Designing a helical minibinder against a rose response regulator

The surface covered by the binder was a target helix bearing exposed methionines and arginines, bordered by loops rich in charged side chains. It belonged to a putative response regulator and transcription factor of the RR-A-type family from Rosa, possibly just one domain of that protein. None of these binders was made or assayed; all structures and binding effects were computed.

Target sequence: MSFLVLRTPEVEQQKMMVGEKKIYALIVEDDRVTQMRHRMLLKRFKCESHVAGNGKEAIDLFRSGASFDVVLMDMEMPVMNGLEATKELRAMGFEGHIVGVTSRDLDFAKQVFNEAGADSCYEKPLTPEYVTSILQEINDN

Starting binder, 76 residues: DEDEEEERDERIFELEDEKIRAEKRVRRFLKRLFRRLLRANGGDSRAIYRRFEEAWKIASKRIKDEYRRRLDEILQ

Predicted complex (target, then binder):
Amino acid sequence: MSFLVLRTPEVEQQKMMVGEKKIYALIVEDDRVTQMRHRMLLKRFKCESHVAGNGKEAIDLFRSGASFDVVLMDMEMPVMNGLEATKELRAMGFEGHIVGVTSRDLDFAKQVFNEAGADSCYEKPLTPEYVTSILQEINDN
Amino acid sequence: DEDEEEERDERIFELEDEKIRAEKRVRRFLKRLFRRLLRANGGDSRAIYRRFEEAWKIASKRIKDEYRRRLDEILQ
Repeated sequence: MSFLVLRTPEVEQQKMMVGEKKIYALIVEDDRVTQMRHRMLLKRFKCESHVAGNGKEAIDLFRSGASFDVVLMDMEMPVMNGLEATKELRAMGFEGHIVGVTSRDLDFAKQVFNEAGADSCYEKPLTPEYVTSILQEINDN
Repeated sequence: DEDEEEERDERIFELEDEKIRAEKRVRRFLKRLFRRLLRANGGDSRAIYRRFEEAWKIASKRIKDEYRRRLDEILQ
């Protein structure tokens, strides 16, 4: 039995008491293979992660009070695509890091994700080098 | 067993690579087909582009479903 641990005020208070800090990532992705690869790679970098299967699930998590340091946002998803979800997260006041992840035309994806409010965009597959760059982006903010 | 877990992880990484290659092949084929339609019709490019994207969405879903099944076999 395993539970995905969401970052809440109670979890953050406990970590501050023991001096531990972790990066919490939200993976917004409908593809099971990509979800798994992202989780496995982030675990290697000691990041906690949670999966939302579409943009609506991601929005619902934020409305419920969940908090994340970074959102890995896939571009093409059913129900609510990544651009719509990025715009909505920003409209809701989320100021954390949003990273677009795309399997296609990186130049176009970078432009449209930036216009939607994302901070950066990377081409699939996600690599250790990309994760290192993403973590540096978060640290520089 | 760490050796078995490491081998399974590598298979999952390879599986996504295979999926991405399949997606690129299908998208390239669809692009070629729809460029022919553009040349043949000289019509509204938005309508032809819309049909291209619809065909891509269908093909992409089929690829995702197939690779999800393969992932399930690895995790079994």

The binder's first helix lay across target Val33, Met36, Arg37 and Met40, while its second reached target Asp30, Arg32 and Glu76. Each step edited the template, meaning the best binder so far, and was compared with it. Edits were carried forward only when they made a new template.

1. The Asp9Glu, Lys31Phe, Arg68Phe variant's predicted affinity decreased sharply. In the template, Asp9 had rested on target Met40 and Arg68 on target Arg32, while Lys31 had no steady partner. The variant could not be placed reliably, so its contacts offered no explanation.

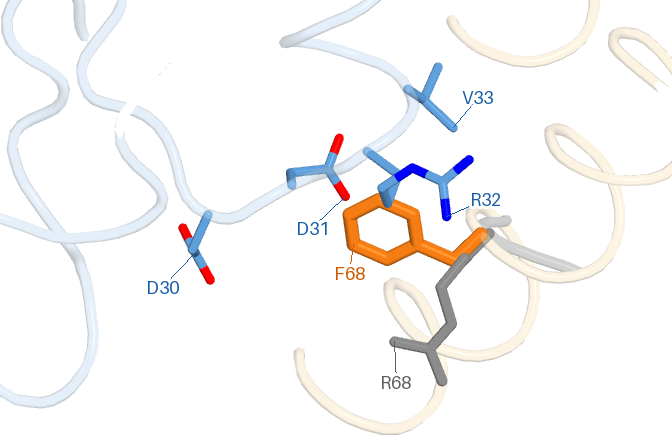
Arg68Phe laid onto the template's pose near target Asp30, Asp31, Arg32 and Val33, with the old side chain gray, the new one orange and target residues blue. These views use one predicted model apiece and draw its polar contacts as dashes; the discussion ignores those that don't recur across predictions.

2. Predicted affinity after Phe13Ile and Glu23Leu was essentially unchanged. Ile13 kept the backbone hydrogen bond to target Arg37 and the packing on Met40, but no longer packed against Arg37. Glu23 had only grazed target Ser103, and Leu23 found no partner. Elsewhere two salt bridges vanished while binder Lys19 and Leu75 gained contacts, perhaps in compensation.

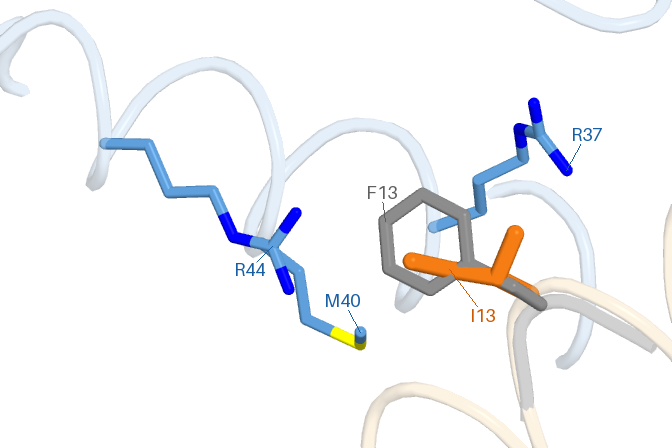
Phe13Ile beside target Arg37, Met40 and Arg44.

3. With Asp9Glu and Arg68Ser, predicted affinity went up, and this variant became the template. The longer Glu9 still lay on target Met40 and added a salt bridge to Arg44. Where Arg68 had pressed against target Arg32, another positive residue, the small serine formed side-chain and backbone hydrogen bonds with it. Either edit could have helped.

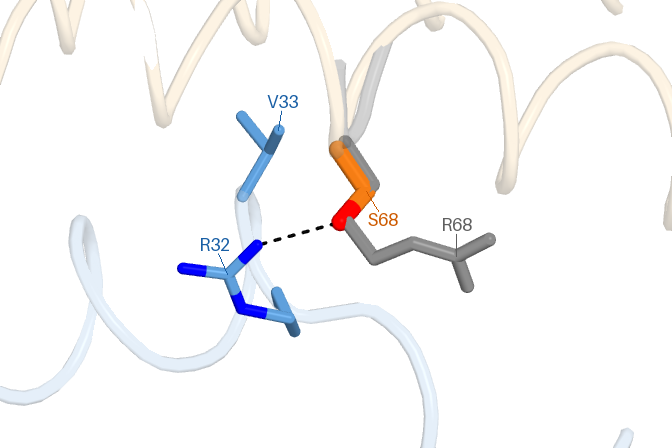
Arg68Ser beside target Arg32 and Val33.

4. All told, the Glu16Met, Leu75His variant was predicted to bind far more weakly. Met16 extended its packing to target Lys124 and Pro125 but lacked the glutamate's hydrogen bond to Thr34 and salt bridge to Arg37. Position 75 was marginal before and after. Extra packing probably could not replace polar bonding at position 16.

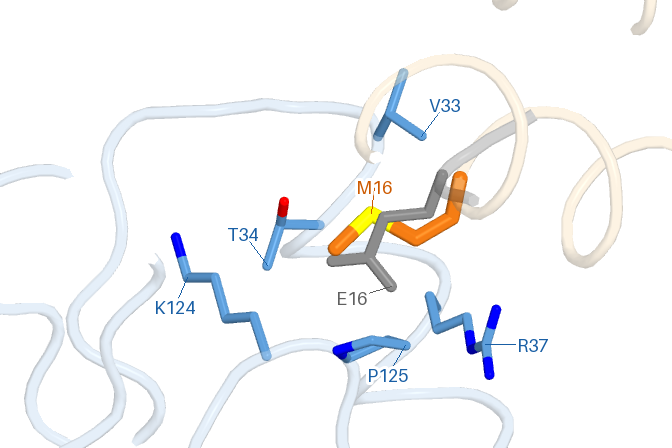
Glu16Met among target Val33, Thr34, Arg37, Lys124 and Pro125.

5. The Lys19Ser, Arg27Tyr, Leu71Asp variant's computed affinity fell steeply. Lys19 had paired with target Asp31, Arg27 had sat near target Arg104, and Leu71 had covered target Arg32 and Val33. No dependable binding position emerged, though putting a charge against valine was a plausible cost.

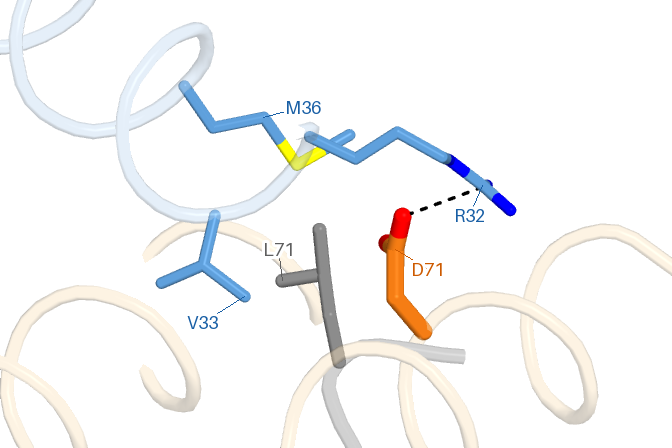
Leu71Asp beside target Arg32, Val33 and Met36.

6. Modelled affinity after Glu9Asp and Asp17Ser stayed about level. Asp9 remained on target Met40 but lost the bridge to Arg44, and Ser17 gave up the bridge to target Arg37. Both bridges appeared dispensable, which suggested, without proving, that Ser68 had supplied the gain in step 3.

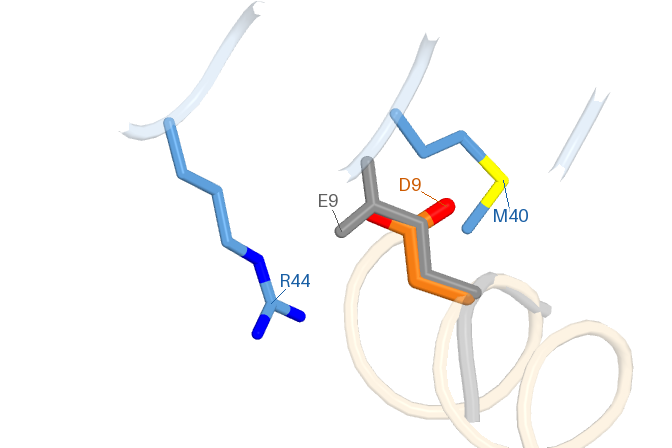
Glu9Asp beside target Met40 and Arg44.

7. Ile12Asp, Lys64Asn and Ser68Thr together sent predicted affinity far down. Ile12 had sat on target Met36 and Met40, Lys64 had paired with target Asp30, and Ser68 had bonded to target Arg32. The complex was too uncertain to assign blame, although aspartate would be expected to suit two methionines poorly.

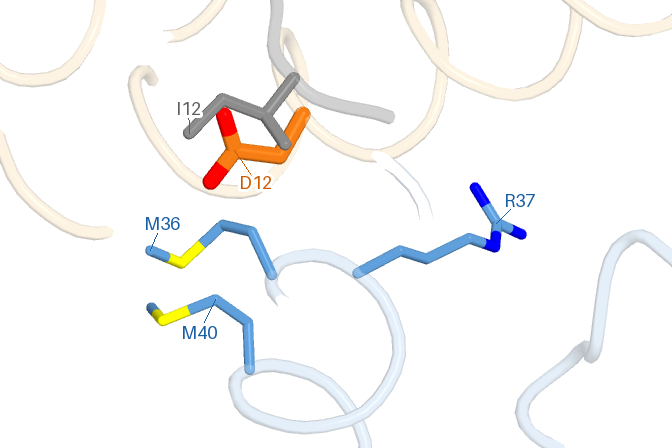
Ile12Asp beside target Met36, Arg37 and Met40.

8. Overall, the Ser68Glu, Leu75Trp variant was expected to bind much more weakly. Glu68 hydrogen-bonded to the backbone of target Arg32 but came close to the negative Asp31, and binder Lys64 lost its bridge to target Asp30. Trp75 gained packing on target Met36. Disturbing the acidic loop may have outweighed that gain.

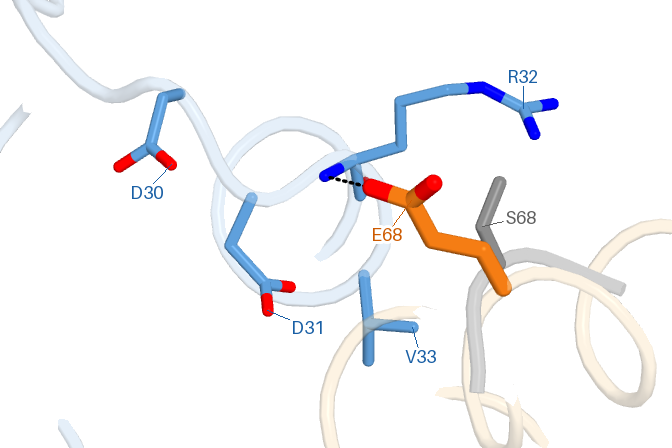
Ser68Glu beside target Asp30, Asp31, Arg32 and Val33.

9. The Ile12His, Leu15Lys, Asp72Asn variant's predicted affinity dropped greatly. The edits put polar groups where Ile12 and Leu15 had covered target Met36, Met40 and Val33, and removed the charge pairing Asp72 with target Arg32. Any of these might have mattered, since no trustworthy arrangement was found.

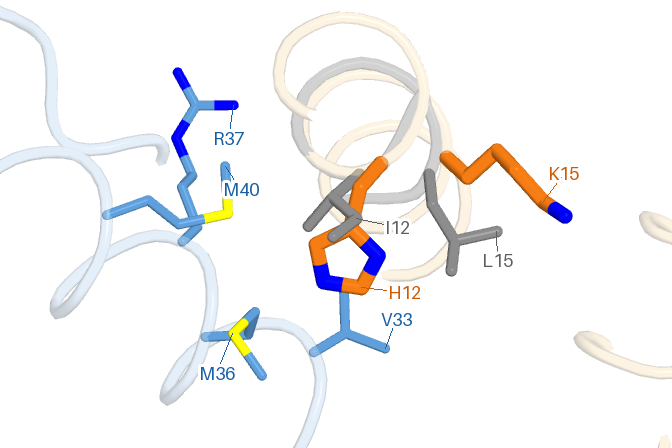
Ile12His and Leu15Lys laid onto the template's pose near target Val33, Met36, Arg37 and Met40.

10. Computed affinity after Ile12Val, Glu16Asp and Ser68Leu was much reduced. The placement was again uncertain. The shorter Asp16 may have struggled to reach target Thr34 and Arg37, and leucine lacked the hydroxyl that Ser68 had offered target Arg32. Valine trimmed the side chain facing the target's methionines.

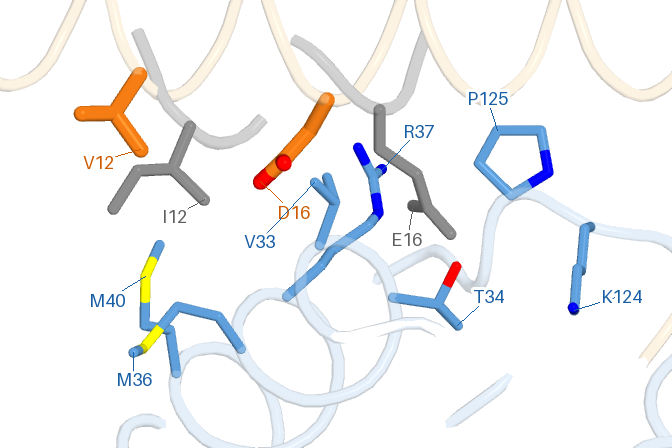
Glu16Asp and Ile12Val laid onto the template's pose near target Thr34, Met36, Arg37 and Met40.

11. For Ile12Leu with Glu16Phe, the affinity prediction went down sharply. Leu12 touched target Met40 but no longer Met36. Phe16 packed against both methionines, yet left target Thr34 and made no polar bond to Arg37. Binder Phe13 and Leu15 also lost contacts, suggesting that the pair of edits had unsettled the first helix's fit.

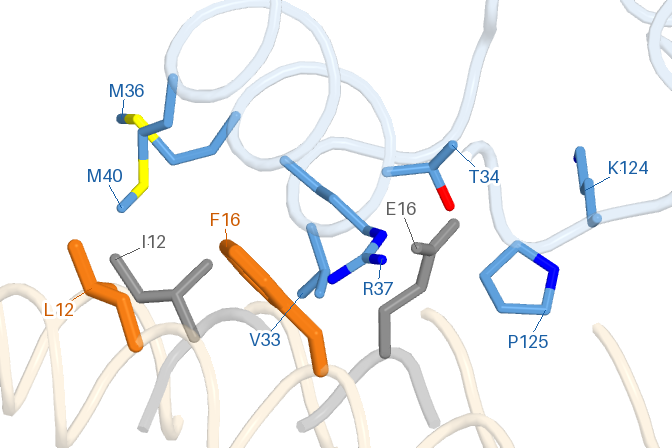
Glu16Phe and Ile12Leu among target Val33, Thr34, Met36, Arg37 and Met40.

12. Taken together, Glu9Phe, Ser68Lys and Asp72Arg were predicted to weaken binding greatly. Phe9 spread over target Met40, Leu41 and Arg44. Lys68, however, made no hydrogen bonds to target Arg32, and Arg72 lost the aspartate's bridge to it. Replacing that arginine's partners with positive residues was the likeliest cost.

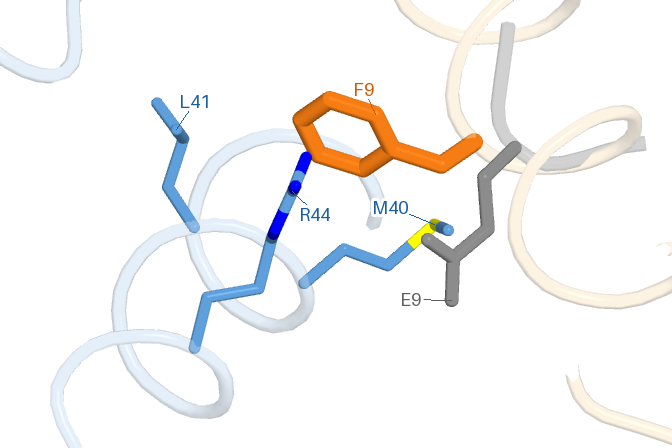
Glu9Phe beside target Met40, Leu41 and Arg44.

13. The Phe13Lys, Leu15Phe, Ile20Val variant's modelled affinity decreased markedly. Lys13 kept only packing on target Arg37, losing the backbone bond and contact with Met40 and Arg44. Phe15 stayed on target Val33, while Val20 held target Pro125 but not Lys124. Binder Glu16 also lost its bond to target Thr34, so the damage seemed widely spread.

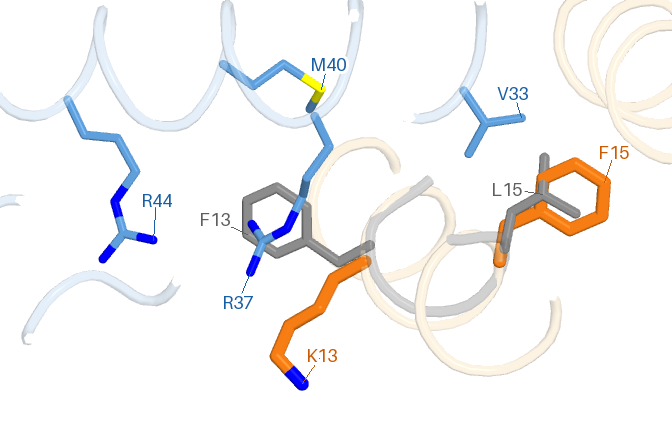
Phe13Lys and Leu15Phe beside target Val33, Arg37, Met40 and Arg44.

14. Predicted affinity after Ile12Val, Glu16His and Lys19Glu improved, making this the new template. Val12 still covered both target methionines. His16 hydrogen-bonded to target Thr34 and Arg37, kept the packing on Val33 and reached Pro125. Glu19 exchanged a salt bridge with target Asp31 for a like-charge approach, hardly an obvious benefit. Histidine's combination of packing and polar bonding was a plausible explanation, though it was not tested alone.

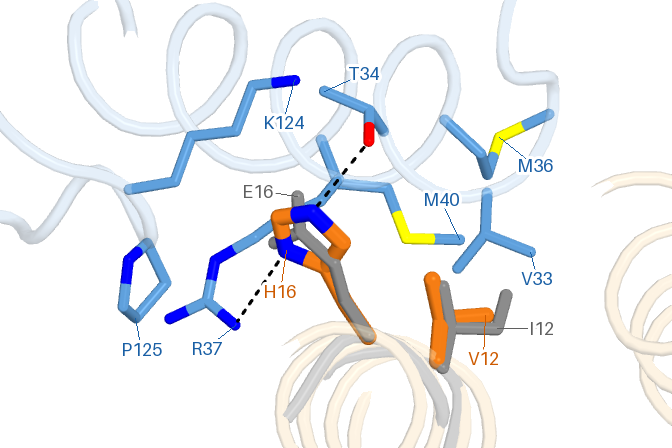
Glu16His and Ile12Val among target Val33, Thr34, Met36, Arg37, Met40 and Pro125.

15. With Ile20Ala, Lys64Asp and Leu71Tyr, computed affinity went far down. Ile20 had covered target Lys124 and Pro125, Lys64 had paired with target Asp30, and Leu71 had nestled against target Arg32, Val33 and Met36. Without a reliable model, lost packing, acid facing acid and crowding by tyrosine all remained possible causes.

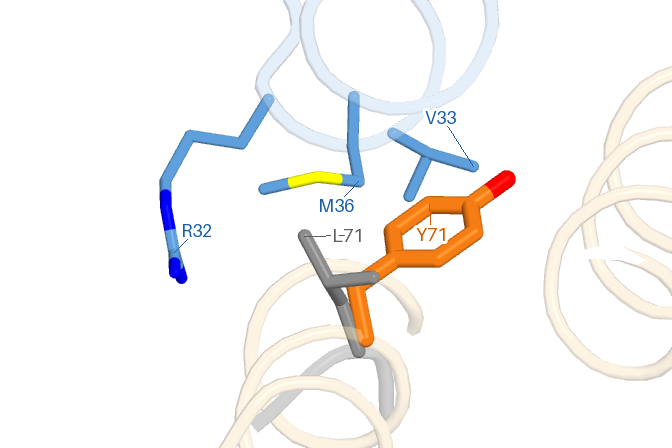
Leu71Tyr laid onto the template's pose near target Arg32, Val33 and Met36.

16. In sum, the Glu5Arg, Tyr49Trp, Trp56Tyr variant was predicted to bind much as before. Tyr56 merely brushed target Glu76, to which the tryptophan had hydrogen-bonded, so that bond seemed to matter little. Position 5 lost a faint contact with target Lys43, and position 49 had no steady partner either way.

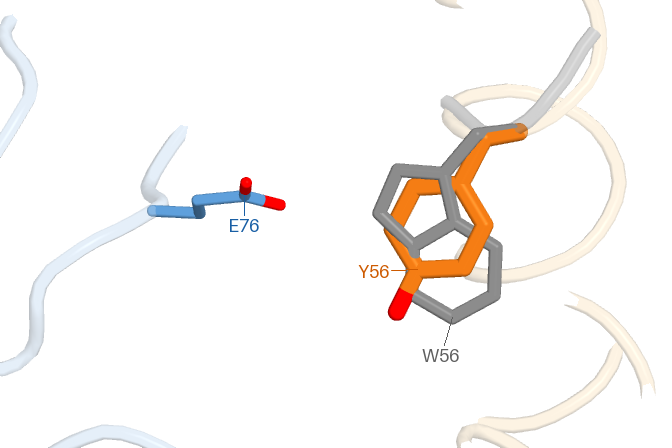
Trp56Tyr beside target Glu76.

17. The Leu37Ala, Tyr49Trp variant's predicted affinity was roughly maintained. Neither binder position engaged the target steadily before or after, which probably explained why large changes in size were tolerated.

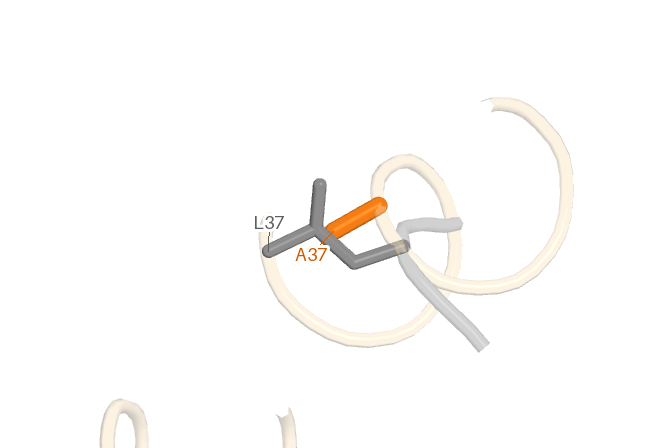
Leu37Ala, with no target residue close enough to draw.

18. Expected affinity after Arg8Leu, Ala22Glu and Arg27Glu was about the same. Leu8 gained packing on target Met40, Glu22 found no partner, and Glu27 turned a like-charge approach to target Arg104 into a salt bridge. The contacts did not explain why these apparent gains brought no benefit.

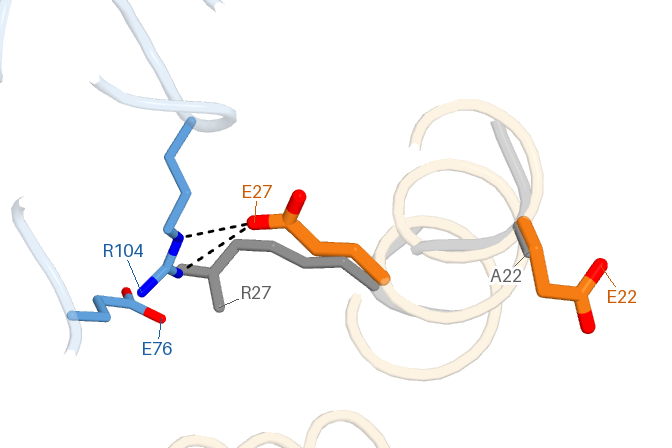
Arg27Glu and Ala22Glu, shown with target Glu76 and Arg104.

The best design overall came from step 14 and carried Asp9Glu, Ile12Val, Glu16His, Lys19Glu and Arg68Ser. It was predicted to bind better than the start, with a confidently modelled interface.

Final binder: DEDEEEEREERVFELHDEEIRAEKRVRRFLKRLFRRLLRANGGDSRAIYRRFEEAWKIASKRIKDEYSRRLDEILQ

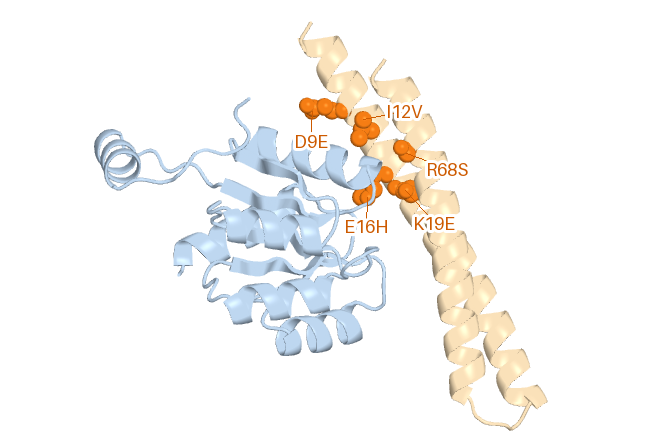
The whole final complex, with the target pale blue, the binder pale orange and side chains differing from the start as orange spheres.

Because the edits came in groups, the lessons remained inferences. On the first helix, the predictions favored valine or isoleucine at binder position 12 over target Met36 and Met40, with hydrophobic neighbours: phenylalanine or isoleucine at 13, leucine at 15 and isoleucine at 20. At position 16 they favored a side chain that both packed and hydrogen-bonded beside target Thr34 and Arg37, histidine in the best design or otherwise glutamate. On the second helix, they favored Ser68, Leu71 and Asp72 around target Arg32, and Lys64 facing target Asp30.

Outlying charge pairs, such as those made by binder positions 9, 17 and 27, appeared to count for little. The changes to avoid, going by the predictions, were charges at binder positions 12, 13, 15 and 71, nonpolar or shortened side chains at 16, anything larger than serine at 68, and loss of the charges at 64 and 72.